Substitutions in a helical minibinder against a DUF5615 family PIN-like protein

The target is a DUF5615 family PIN-like protein from Phenylobacterium sp., and the surface the binder covers combines three textures: an acidic stretch of helix, a strand with exposed backbone, and a loop with small and greasy side chains. The binder is a 68-residue helical minibinder. All structures and outcomes below are computed; no assay has tested any of them.

Target sequence: MRFLVDESCSRAIADALAGAGHDLLVTSATMPGASDRELADLAVDQDRIVVSENFDFGELAVRDRVPIPGVILLQVASPRMAERVARLLAALDNLGDGTRDYLTIVEQSRIRRRRLR

Starting binder sequence: MRRYAHLSREELKEELRRRLGREFDDLLDEVLESRAYRRYIRRVMEREGPEAAAAVVRAKIEQIRANR

Folding the sequences together gives this model.
């Protein structure tokens, strides 16, 4: 799948997604100083699903109606990065392309989903 | 945003190409297909100068090459 991974995600999240064979734009190194709206607009242009811990992307998609292809918000409360990685990968294994056109909130023990369009 | 904010796609490409060299021409065209990305790069040029913008674009091109 094609993702945009913003600076709120740890390197371990980006590494795990890349290791699973996904096409990533990791913006922390390649778009320093970009605003959340600029990143959202780029995700639209490049047909990328946003992966972020920053709730602003949910607001951009829902409240502001920016036509982001999909938003995955990582809200896993575990202090262990390996558990956060495992939750994300399990969510993607279950949902795959089903994350397209959704705001998907990945929490410690549940996944919440809202259709964007 | 007087000097760089209004560059056309081709003018923007030429500013970047002068600093990146011809080796990256095809990937530069690919990167600049996105209007959102062009707008972001124009902002970087305006605020931090064209050398800083070229460094940012080089990093993105290198990421693309590493993934292919």
């Amino acid at each position: 799948m094609r993702f945009l991974v913003d600076e709120s995600c740890s390197r371990a999240i980006a590494d795990a997604l890349a290791g699973a064979g996904h096409d990533l734009l990791v913006t922390s190194a390649t778009m320093p100083g970009a605003s959340d709206r600029e990143l959202a607009d780029l995700a639209v242009d490049q047909d990328r699903i946003v992966v972020s811990e920053n709730f602003d992307f949910g607001e951009l998609a829902v409240r502001d109606r920016v036509p982001i292809p999909g938003v995955i918000l990582l809200q896993v409360a575990s202090p262990r990065m390996a558990e956060r990685v495992a939750r994300l990968l399990a969510a993607l294994d279950n949902l795959g392309d089903g994350t397209r056109d959704y705001l998907t909130i990945v929490e410690q023990s549940r996944i919440r989903r809202r259709r964007l369009r | 945003m007087r000097r760089y904010a209004h560059l056309s796609r081709e003018e923007l490409k030429e500013e970047l190409r002068r600093r990146l060299g011809r080796e990256f021409d095809d990937l530069l065209d690919e990167v600049l297909e996105s209007r959102a990305y062009r707008r972001y790069i124009r902002r970087v040029m305006e605020r931090e100068g064209p050398e800083a913008a070229a460094a940012v674009v080089r990093a993105k091109i290198e990421q693309i090459r590493a993934n292919r």

On the target, the helix contributes E38, D41, L42 and D45, the strand D23, L24, L25 and V26, and the loops H22 and A29 through S35. Three carboxylates on one helix favor basic or hydrogen-bonding partners, while L24, V26, M31 and P32 offer nonpolar contact. The binder meets this surface with its third and fourth helices and the loop before the third. The starting design is the first incumbent, although its modelled placement on the target is not settled, so its individual contacts cannot be read with confidence.

The first variant carries R43->G + V56->F, in helices 3 and 4 of the binder. R43->G + V56->F, compared with the incumbent, is predicted to reduce affinity for the target. Neither the old nor the new complex has a reliable placement, so contacts do not explain the result. Glycine removes a long, charged side chain and tends to loosen helices, which may contribute, but the two substitutions are not separated here. The incumbent stays.

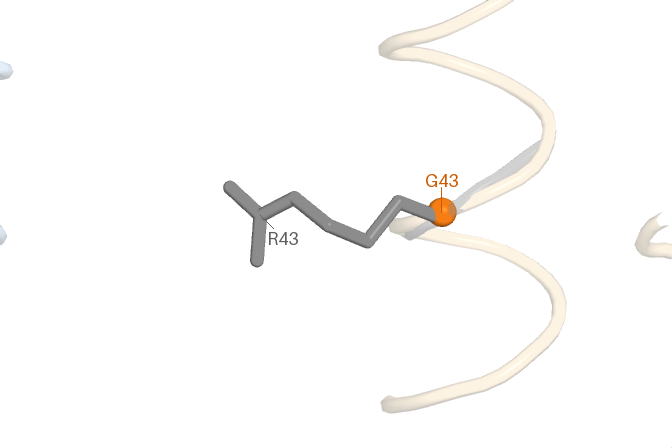
Close-up of R43->G, with the old side chain gray, the new one orange and the target blue, and the old binder laid onto the new pose; no target residue is close enough to be drawn. These views use one predicted model apiece and draw its polar contacts as dashes; a bond that most other predictions lack is treated as absent in the text.

The next variant changes the same helix 3 position alone, R43->F. Following R43->F, the binder–target complex shows impaired predicted binding. The placement is again unreliable before and after, so no contact can be blamed. Phenylalanine supplies bulk but no positive charge, and a plausible inference is that this acidic surface makes the charge worth keeping. The incumbent is still the starting design.

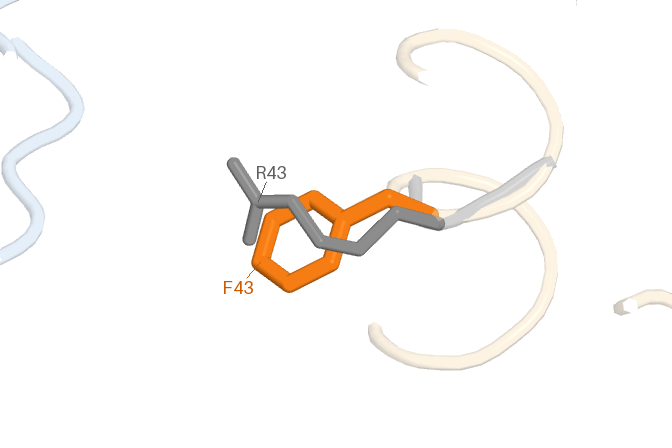
Close-up of R43->F, with the old binder laid onto the new pose; no target residue is close enough to be drawn.

At the start of helix 3, the variant R35->E swaps a basic side chain for an acidic one. What R35->E does, basically, is boost predicted binding. The model now settles into a confident placement, in which the backbone of binder residue 35 hydrogen-bonds to target D45. Because the backbone makes that bond, it does not show what the glutamate side chain contributes, and an acid near D45 is not an obvious match on charge. R35->E is carried forward as the new incumbent.

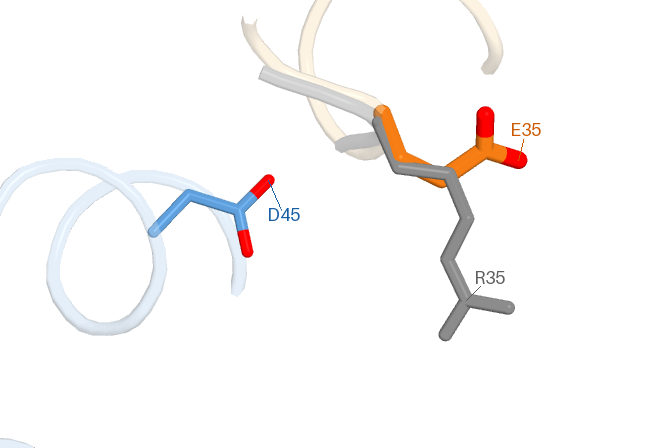
Close-up of R35->E, with target residue D45.

One residue earlier, in the loop leading into helix 3, comes S34->N. Bottom line on S34->N: much poorer predicted binding. In the incumbent, the S34 side chain hydrogen-bonds to target D45; in the variant, no dependable placement remains. Asparagine is also polar but larger than serine, so the likely inference is that this spot has little room to spare. S34 is retained.

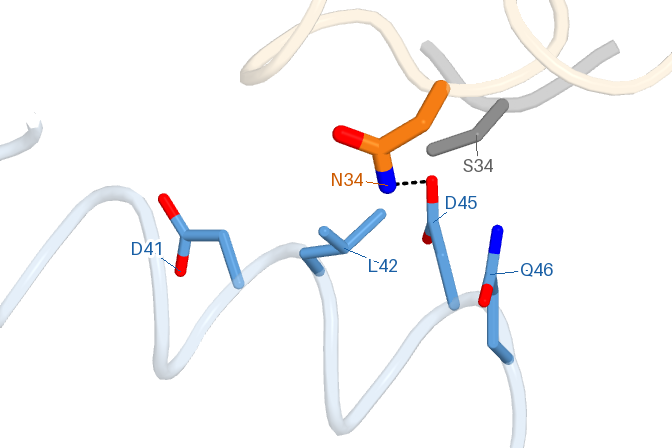
Close-up of S34->N, with target residues D41, L42, D45 and Q46.

The variant R43->M + Q63->Y alters helices 3 and 4 together. R43->M + Q63->Y may render the binder, relative to the incumbent, far less potent at binding the target, by prediction. With the placement now settled, R43 forms a salt bridge with target E38 and its side chain hydrogen-bonds to the backbone of G33, while the Q63 side chain hydrogen-bonds to the backbone of V26 and rests against T30. None of this can be relied on in the variant. Methionine cannot replace the arginine's charge, and tyrosine is much bulkier than glutamine, but the pair does not reveal which loss matters more. Both original residues stay.

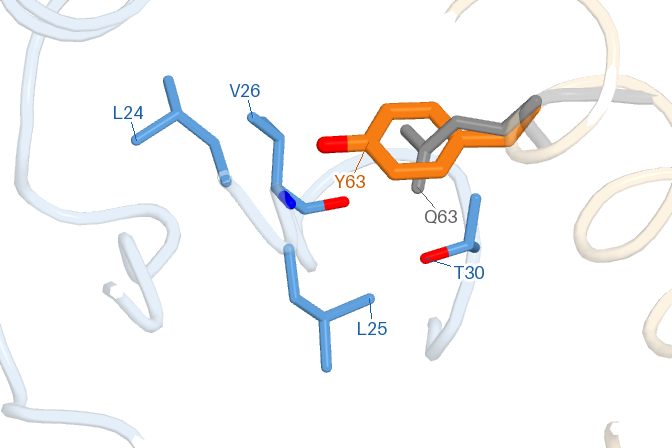
Close-up of Q63->Y, with the variant laid onto the earlier design's pose and target residues L24, L25, V26 and T30.

It is the E35->A variant whose binding to the target is assessed next, and that binding is predicted to be far weaker than that of the incumbent. E35, at the start of helix 3, has a backbone hydrogen bond to target D45, and the variant has no trustworthy placement in which to find it. Alanine still has a backbone able to form such a bond, so the contact alone does not explain the loss; the glutamate side chain appears to matter in some way the contacts do not show. E35 is kept.

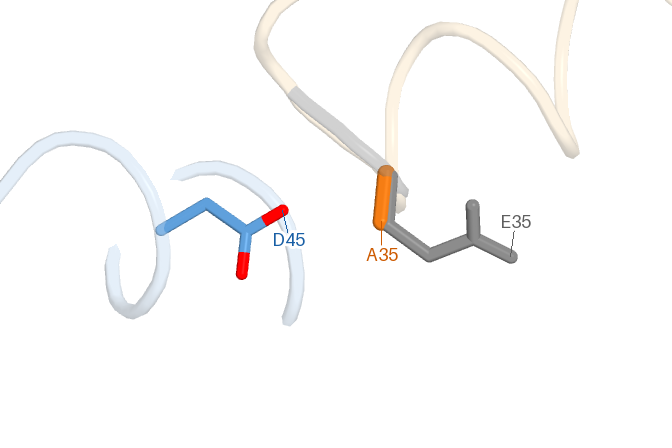
Close-up of E35->A, with the variant laid onto the earlier design's pose and target residue D45.

Farther along helix 3, the variant is R39->L. R39->L, compared with the incumbent, is predicted to reduce affinity for the target by a large margin. R39 makes a salt bridge with target D41, and leucine, being uncharged, cannot make one. Leaving that acid without its partner is a reasonable explanation for the loss of a confident placement. The incumbent is unchanged.

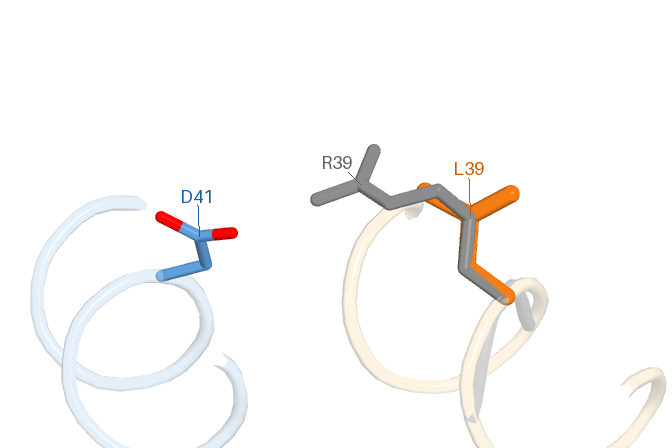
Close-up of R39->L, with the variant laid onto the earlier design's pose and target residue D41.

Near the end of helix 4, N67->Q lengthens an amide side chain by one carbon. Following N67->Q, the binder–target complex shows improved predicted binding. N67 makes only marginal contact with target L24, whereas Q67 rests against L24 and its side chain hydrogen-bonds to that residue's backbone. The extra reach probably accounts for this. Elsewhere, S34 gains contact with D45, Y37 with L42, and Q63 with V26. N67->Q joins R35->E in the new incumbent.

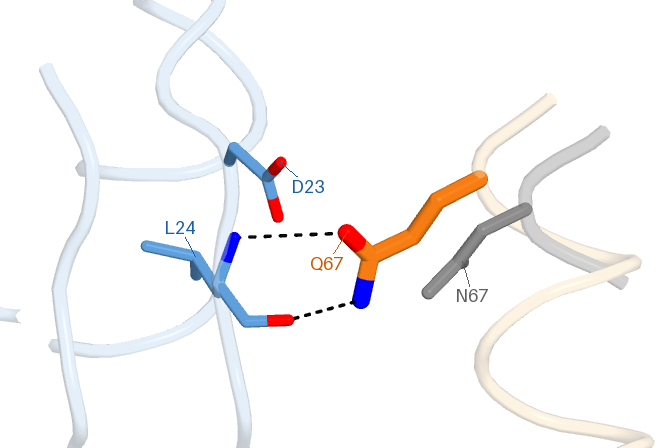
Close-up of N67->Q, with target residues D23 and L24.

The next variant, R43->Y + K60->V, again touches helices 3 and 4. What R43->Y + K60->V does, basically, is sharply reduce predicted binding. R43 holds its salt bridge with target E38 and its bond to the G33 backbone, while K60 lies against T30; the variant yields no placement firm enough to show either. Tyrosine lacks arginine's positive charge, which may be the larger problem, although valine's shorter side chain could also contribute. The incumbent keeps R43 and K60.

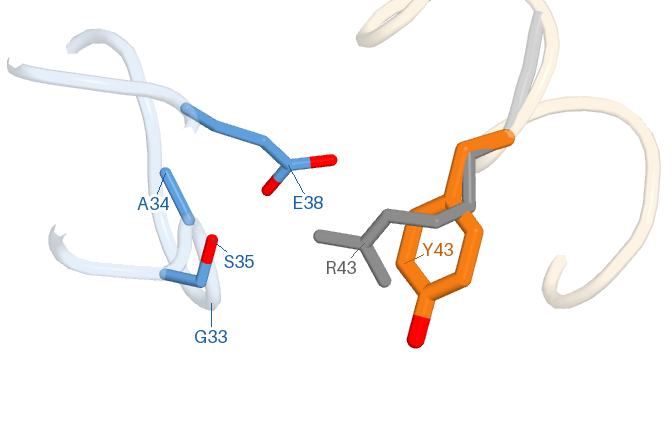
Close-up of R43->Y, with the variant laid onto the earlier design's pose and target residues G33, A34, S35 and E38.

Two polar residues become isoleucine in S34->I + Y37->I, spanning the loop and the start of helix 3. Bottom line on S34->I + Y37->I: far poorer predicted binding. S34 hydrogen-bonds to and sits against target D45, and Y37 lies across M31 and L42. Isoleucine has no group to hydrogen-bond with the aspartate and no aromatic ring to replace tyrosine's. Either loss could be responsible, and the variant does not distinguish them. Neither substitution is adopted.

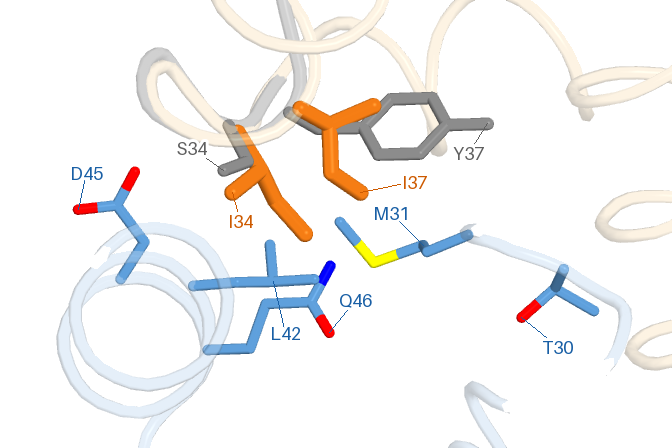
Close-up of S34->I + Y37->I, with the variant laid onto the earlier design's pose and target residues T30, M31, L42, D45 and Q46.

In helix 4, Q63->E exchanges a neutral amide for a carboxylate of nearly the same size. Q63->E may render the binder, relative to the incumbent, far less potent at binding the target, by prediction. The Q63 side chain hydrogen-bonds to the backbone of target V26 and also touches V26 and T30, contacts that cannot be confirmed in the variant. Since size barely changes, the added negative charge is the likeliest cause. Q63 stays.

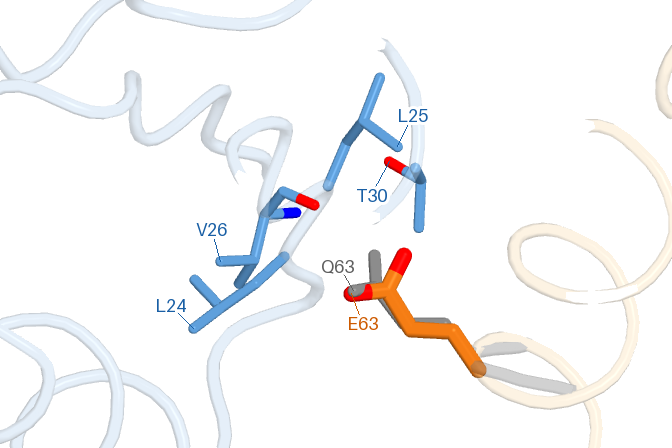
Close-up of Q63->E, with the variant laid onto the earlier design's pose and target residues L24, L25, V26 and T30.

A5->E lies in a loop near the binder's N-terminus. It is the A5->E variant whose binding to the target is assessed here, and that binding is predicted to be about on par with that of the incumbent. Neither alanine nor glutamate keeps a lasting contact with the target, which fits the small effect. The incumbent continues with A5.

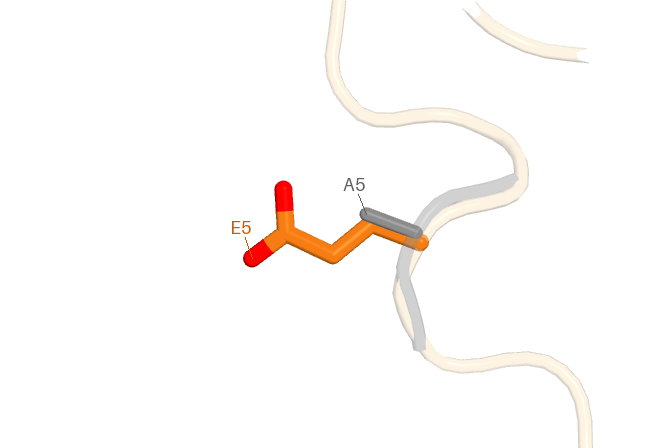
Close-up of A5->E; no target residue is close enough to be drawn.

Returning to the loop before helix 3, the variant is S34->K. S34->K, compared with the incumbent, is predicted to reduce affinity for the target greatly. Serine's hydrogen bond and close contact with target D45 give way to an unreliable placement. A lysine might be expected to attract an aspartate, so charge alone is a poor guide here; its length, like the extra bulk of asparagine, is the more likely difficulty. S34 remains.

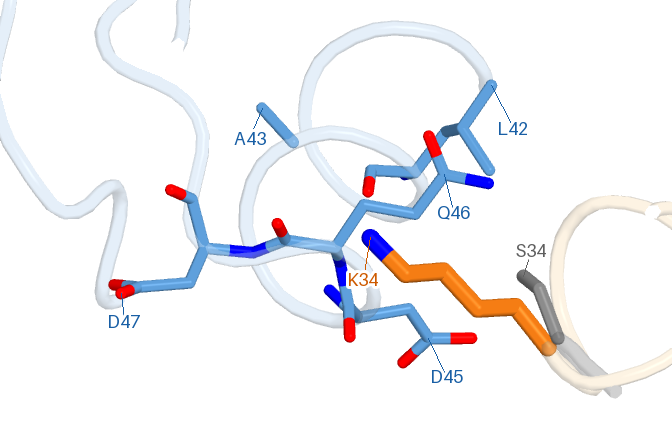
Close-up of S34->K, with the variant laid onto the earlier design's pose and target residues L42, A43, D45, Q46 and D47.

In the middle of helix 3, Y40->A removes an aromatic side chain. Following Y40->A, the binder–target complex shows severely impaired predicted binding. Y40 rests against target M31 and A34, and its side chain hydrogen-bonds to the backbone of M31 and P32. Alanine has neither the ring nor the hydroxyl, so both kinds of contact are out of its reach, and the model finds no firm placement. The incumbent retains Y40.

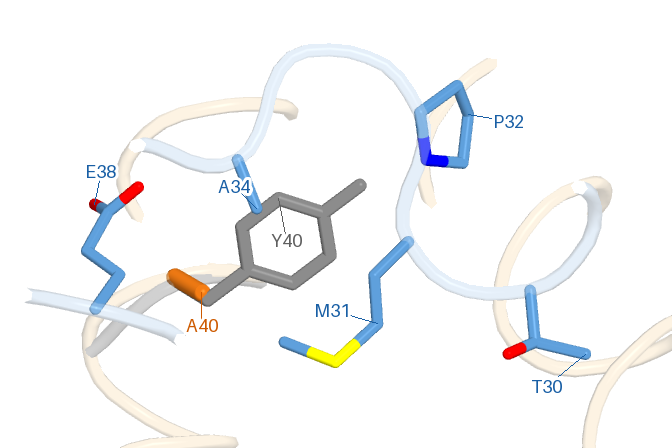
Close-up of Y40->A, with the variant laid onto the earlier design's pose and target residues T30, M31, P32, A34 and E38.

At the same position, Y40->F keeps the ring and removes only the hydroxyl. What Y40->F does, basically, is reduce predicted binding, though less drastically than alanine. Phenylalanine still lies against target M31 and A34, but the hydrogen bonds to the M31 and P32 backbone are gone. The comparison suggests that the ring and the hydroxyl both contribute. Tyrosine is kept.

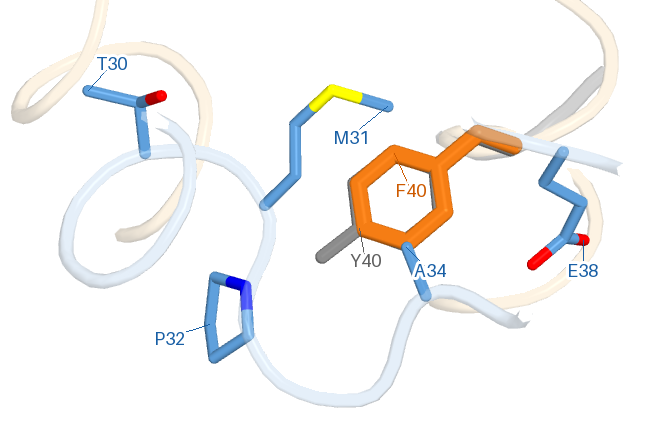
Close-up of Y40->F, with target residues T30, M31, P32, A34 and E38.

K60->D reverses the charge of a helix 4 side chain. Bottom line on K60->D: much poorer predicted binding. K60 lies along target T30, and the aspartate variant has no dependable placement. Aspartate is shorter as well as negatively charged, so it probably offers T30 less to rest against. K60 stays in the incumbent.

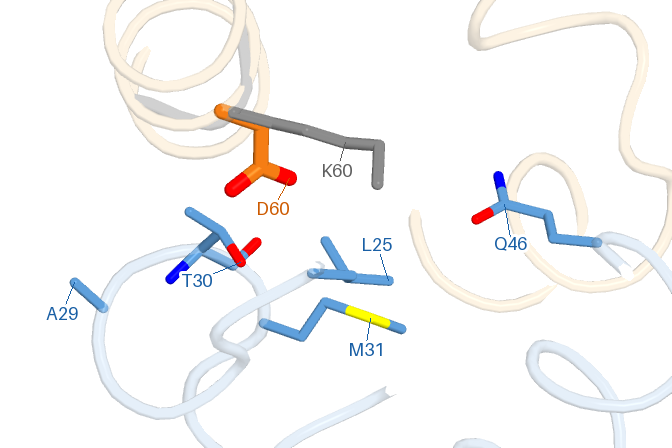
Close-up of K60->D, with the variant laid onto the earlier design's pose and target residues L25, A29, T30, M31 and Q46.

The variant E35->Y places an aromatic residue at the start of helix 3. E35->Y may render the binder, relative to the incumbent, far less potent at binding the target, by prediction. The backbone bond from residue 35 to target D45 can no longer be read with confidence. Tyrosine is bulkier than glutamate and lacks its charge, but which difference matters is not evident from the contacts. E35 is retained.

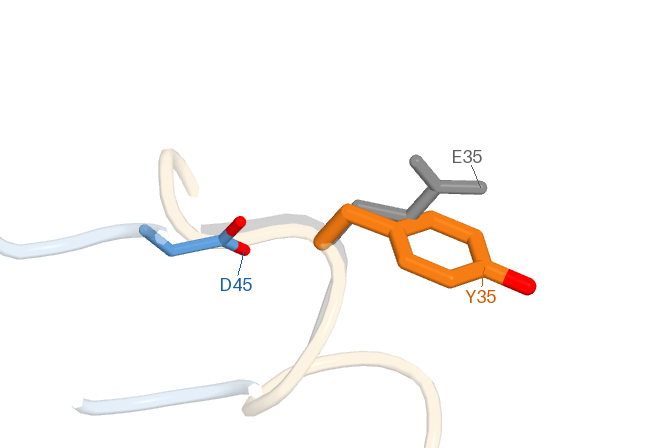
Close-up of E35->Y, with the variant laid onto the earlier design's pose and target residue D45.

E35->R + E48->Q restores the original arginine at 35 and neutralizes an acid farther along helix 3. It is the E35->R + E48->Q variant whose binding to the target is assessed here, and that binding is predicted to be weaker than that of the incumbent. The backbone bond to target D45 persists, and residue 48 has no lasting target contact before or after. The listed contacts therefore do not explain the decline, nor can it be assigned to one substitution. Neither is carried forward.

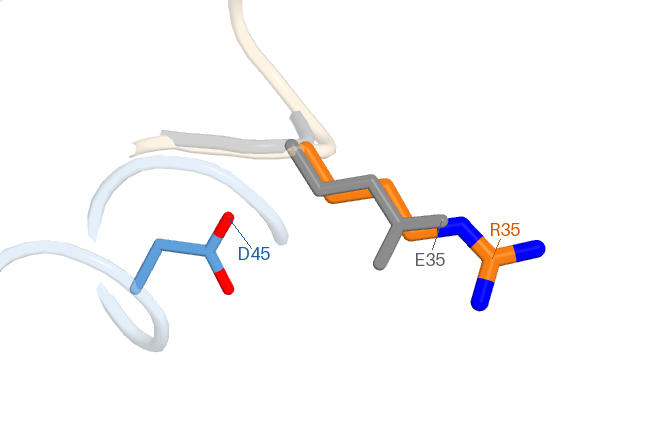
Close-up of E35->R, with target residue D45.

In helix 4, V56->I + K60->L enlarges one nonpolar side chain and replaces a charged one with a nonpolar one. V56->I + K60->L, compared with the incumbent, is predicted to enhance affinity for the target by a large margin. Residue 56 rests against target P32 and residue 60 against T30, both before and after, so the partners do not account for the size of the gain. More nonpolar surface facing the loop is a reasonable inference, but the two contributions are not separated. Both substitutions enter the incumbent.

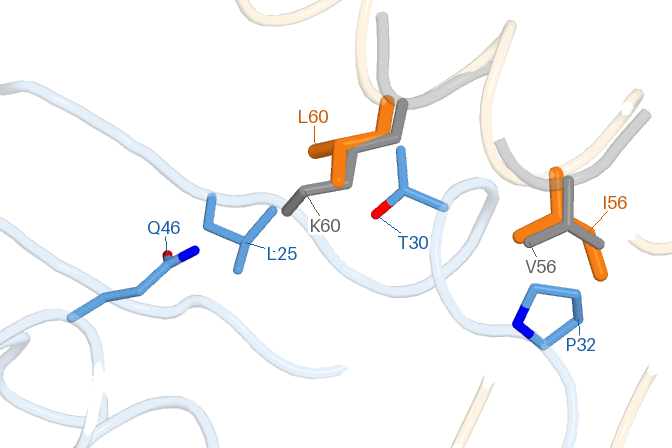
Close-up of V56->I + K60->L, with target residues L25, T30, P32 and Q46.

This last variant is the overall best, predicted to bind far better than the starting design, with a confident modelled interface. It carries R35->E, N67->Q, V56->I and K60->L.

Final binder sequence: MRRYAHLSREELKEELRRRLGREFDDLLDEVLESEAYRRYIRRVMEREGPEAAAAIVRALIEQIRAQR

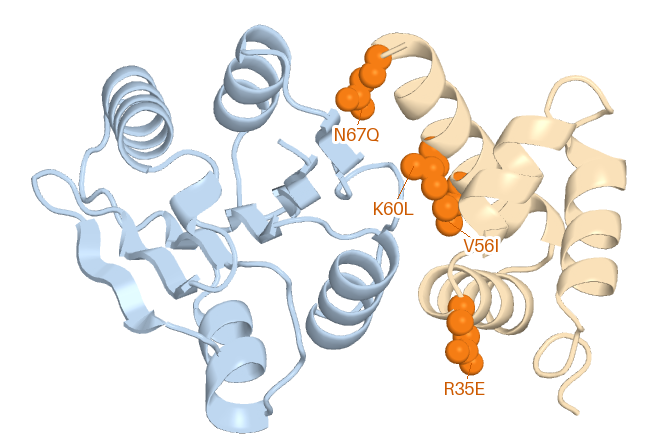
The whole final complex, with the target pale blue, the binder pale orange and the side chains that differ from the start shown as orange spheres.

What this target wants from a binder, as far as the predictions show, is a polar and basic face on helix 3 and a mostly neutral face on helix 4. Against the acidic target helix, they favor arginine at binder position 39, to pair with D41, and at position 43, to pair with E38 and reach the G33 backbone. No replacement tried at either position helps, although at 43 only phenylalanine was tried alone, before the placement had settled. Position 34 favors a small hydroxyl side chain beside D45: asparagine and lysine both fail there alone, and isoleucine fails alongside a change at 37. Position 35 favors glutamate, for reasons the contacts leave open.

Toward the target's loop, position 40 calls for a tyrosine, with both its ring and its hydroxyl. Y37 also lies against M31 and L42, but its importance is not isolated. Positions 56 and 60 appear to suit isoleucine and leucine as a pair, while aspartate at 60 is best avoided. Along the strand, neutral glutamines at 63 and 67 reach the backbone of V26 and L24; a negative charge at 63 is disfavored, and the shorter asparagine at 67 is less favorable. Position 5, away from the interface, tolerates glutamate with little predicted effect.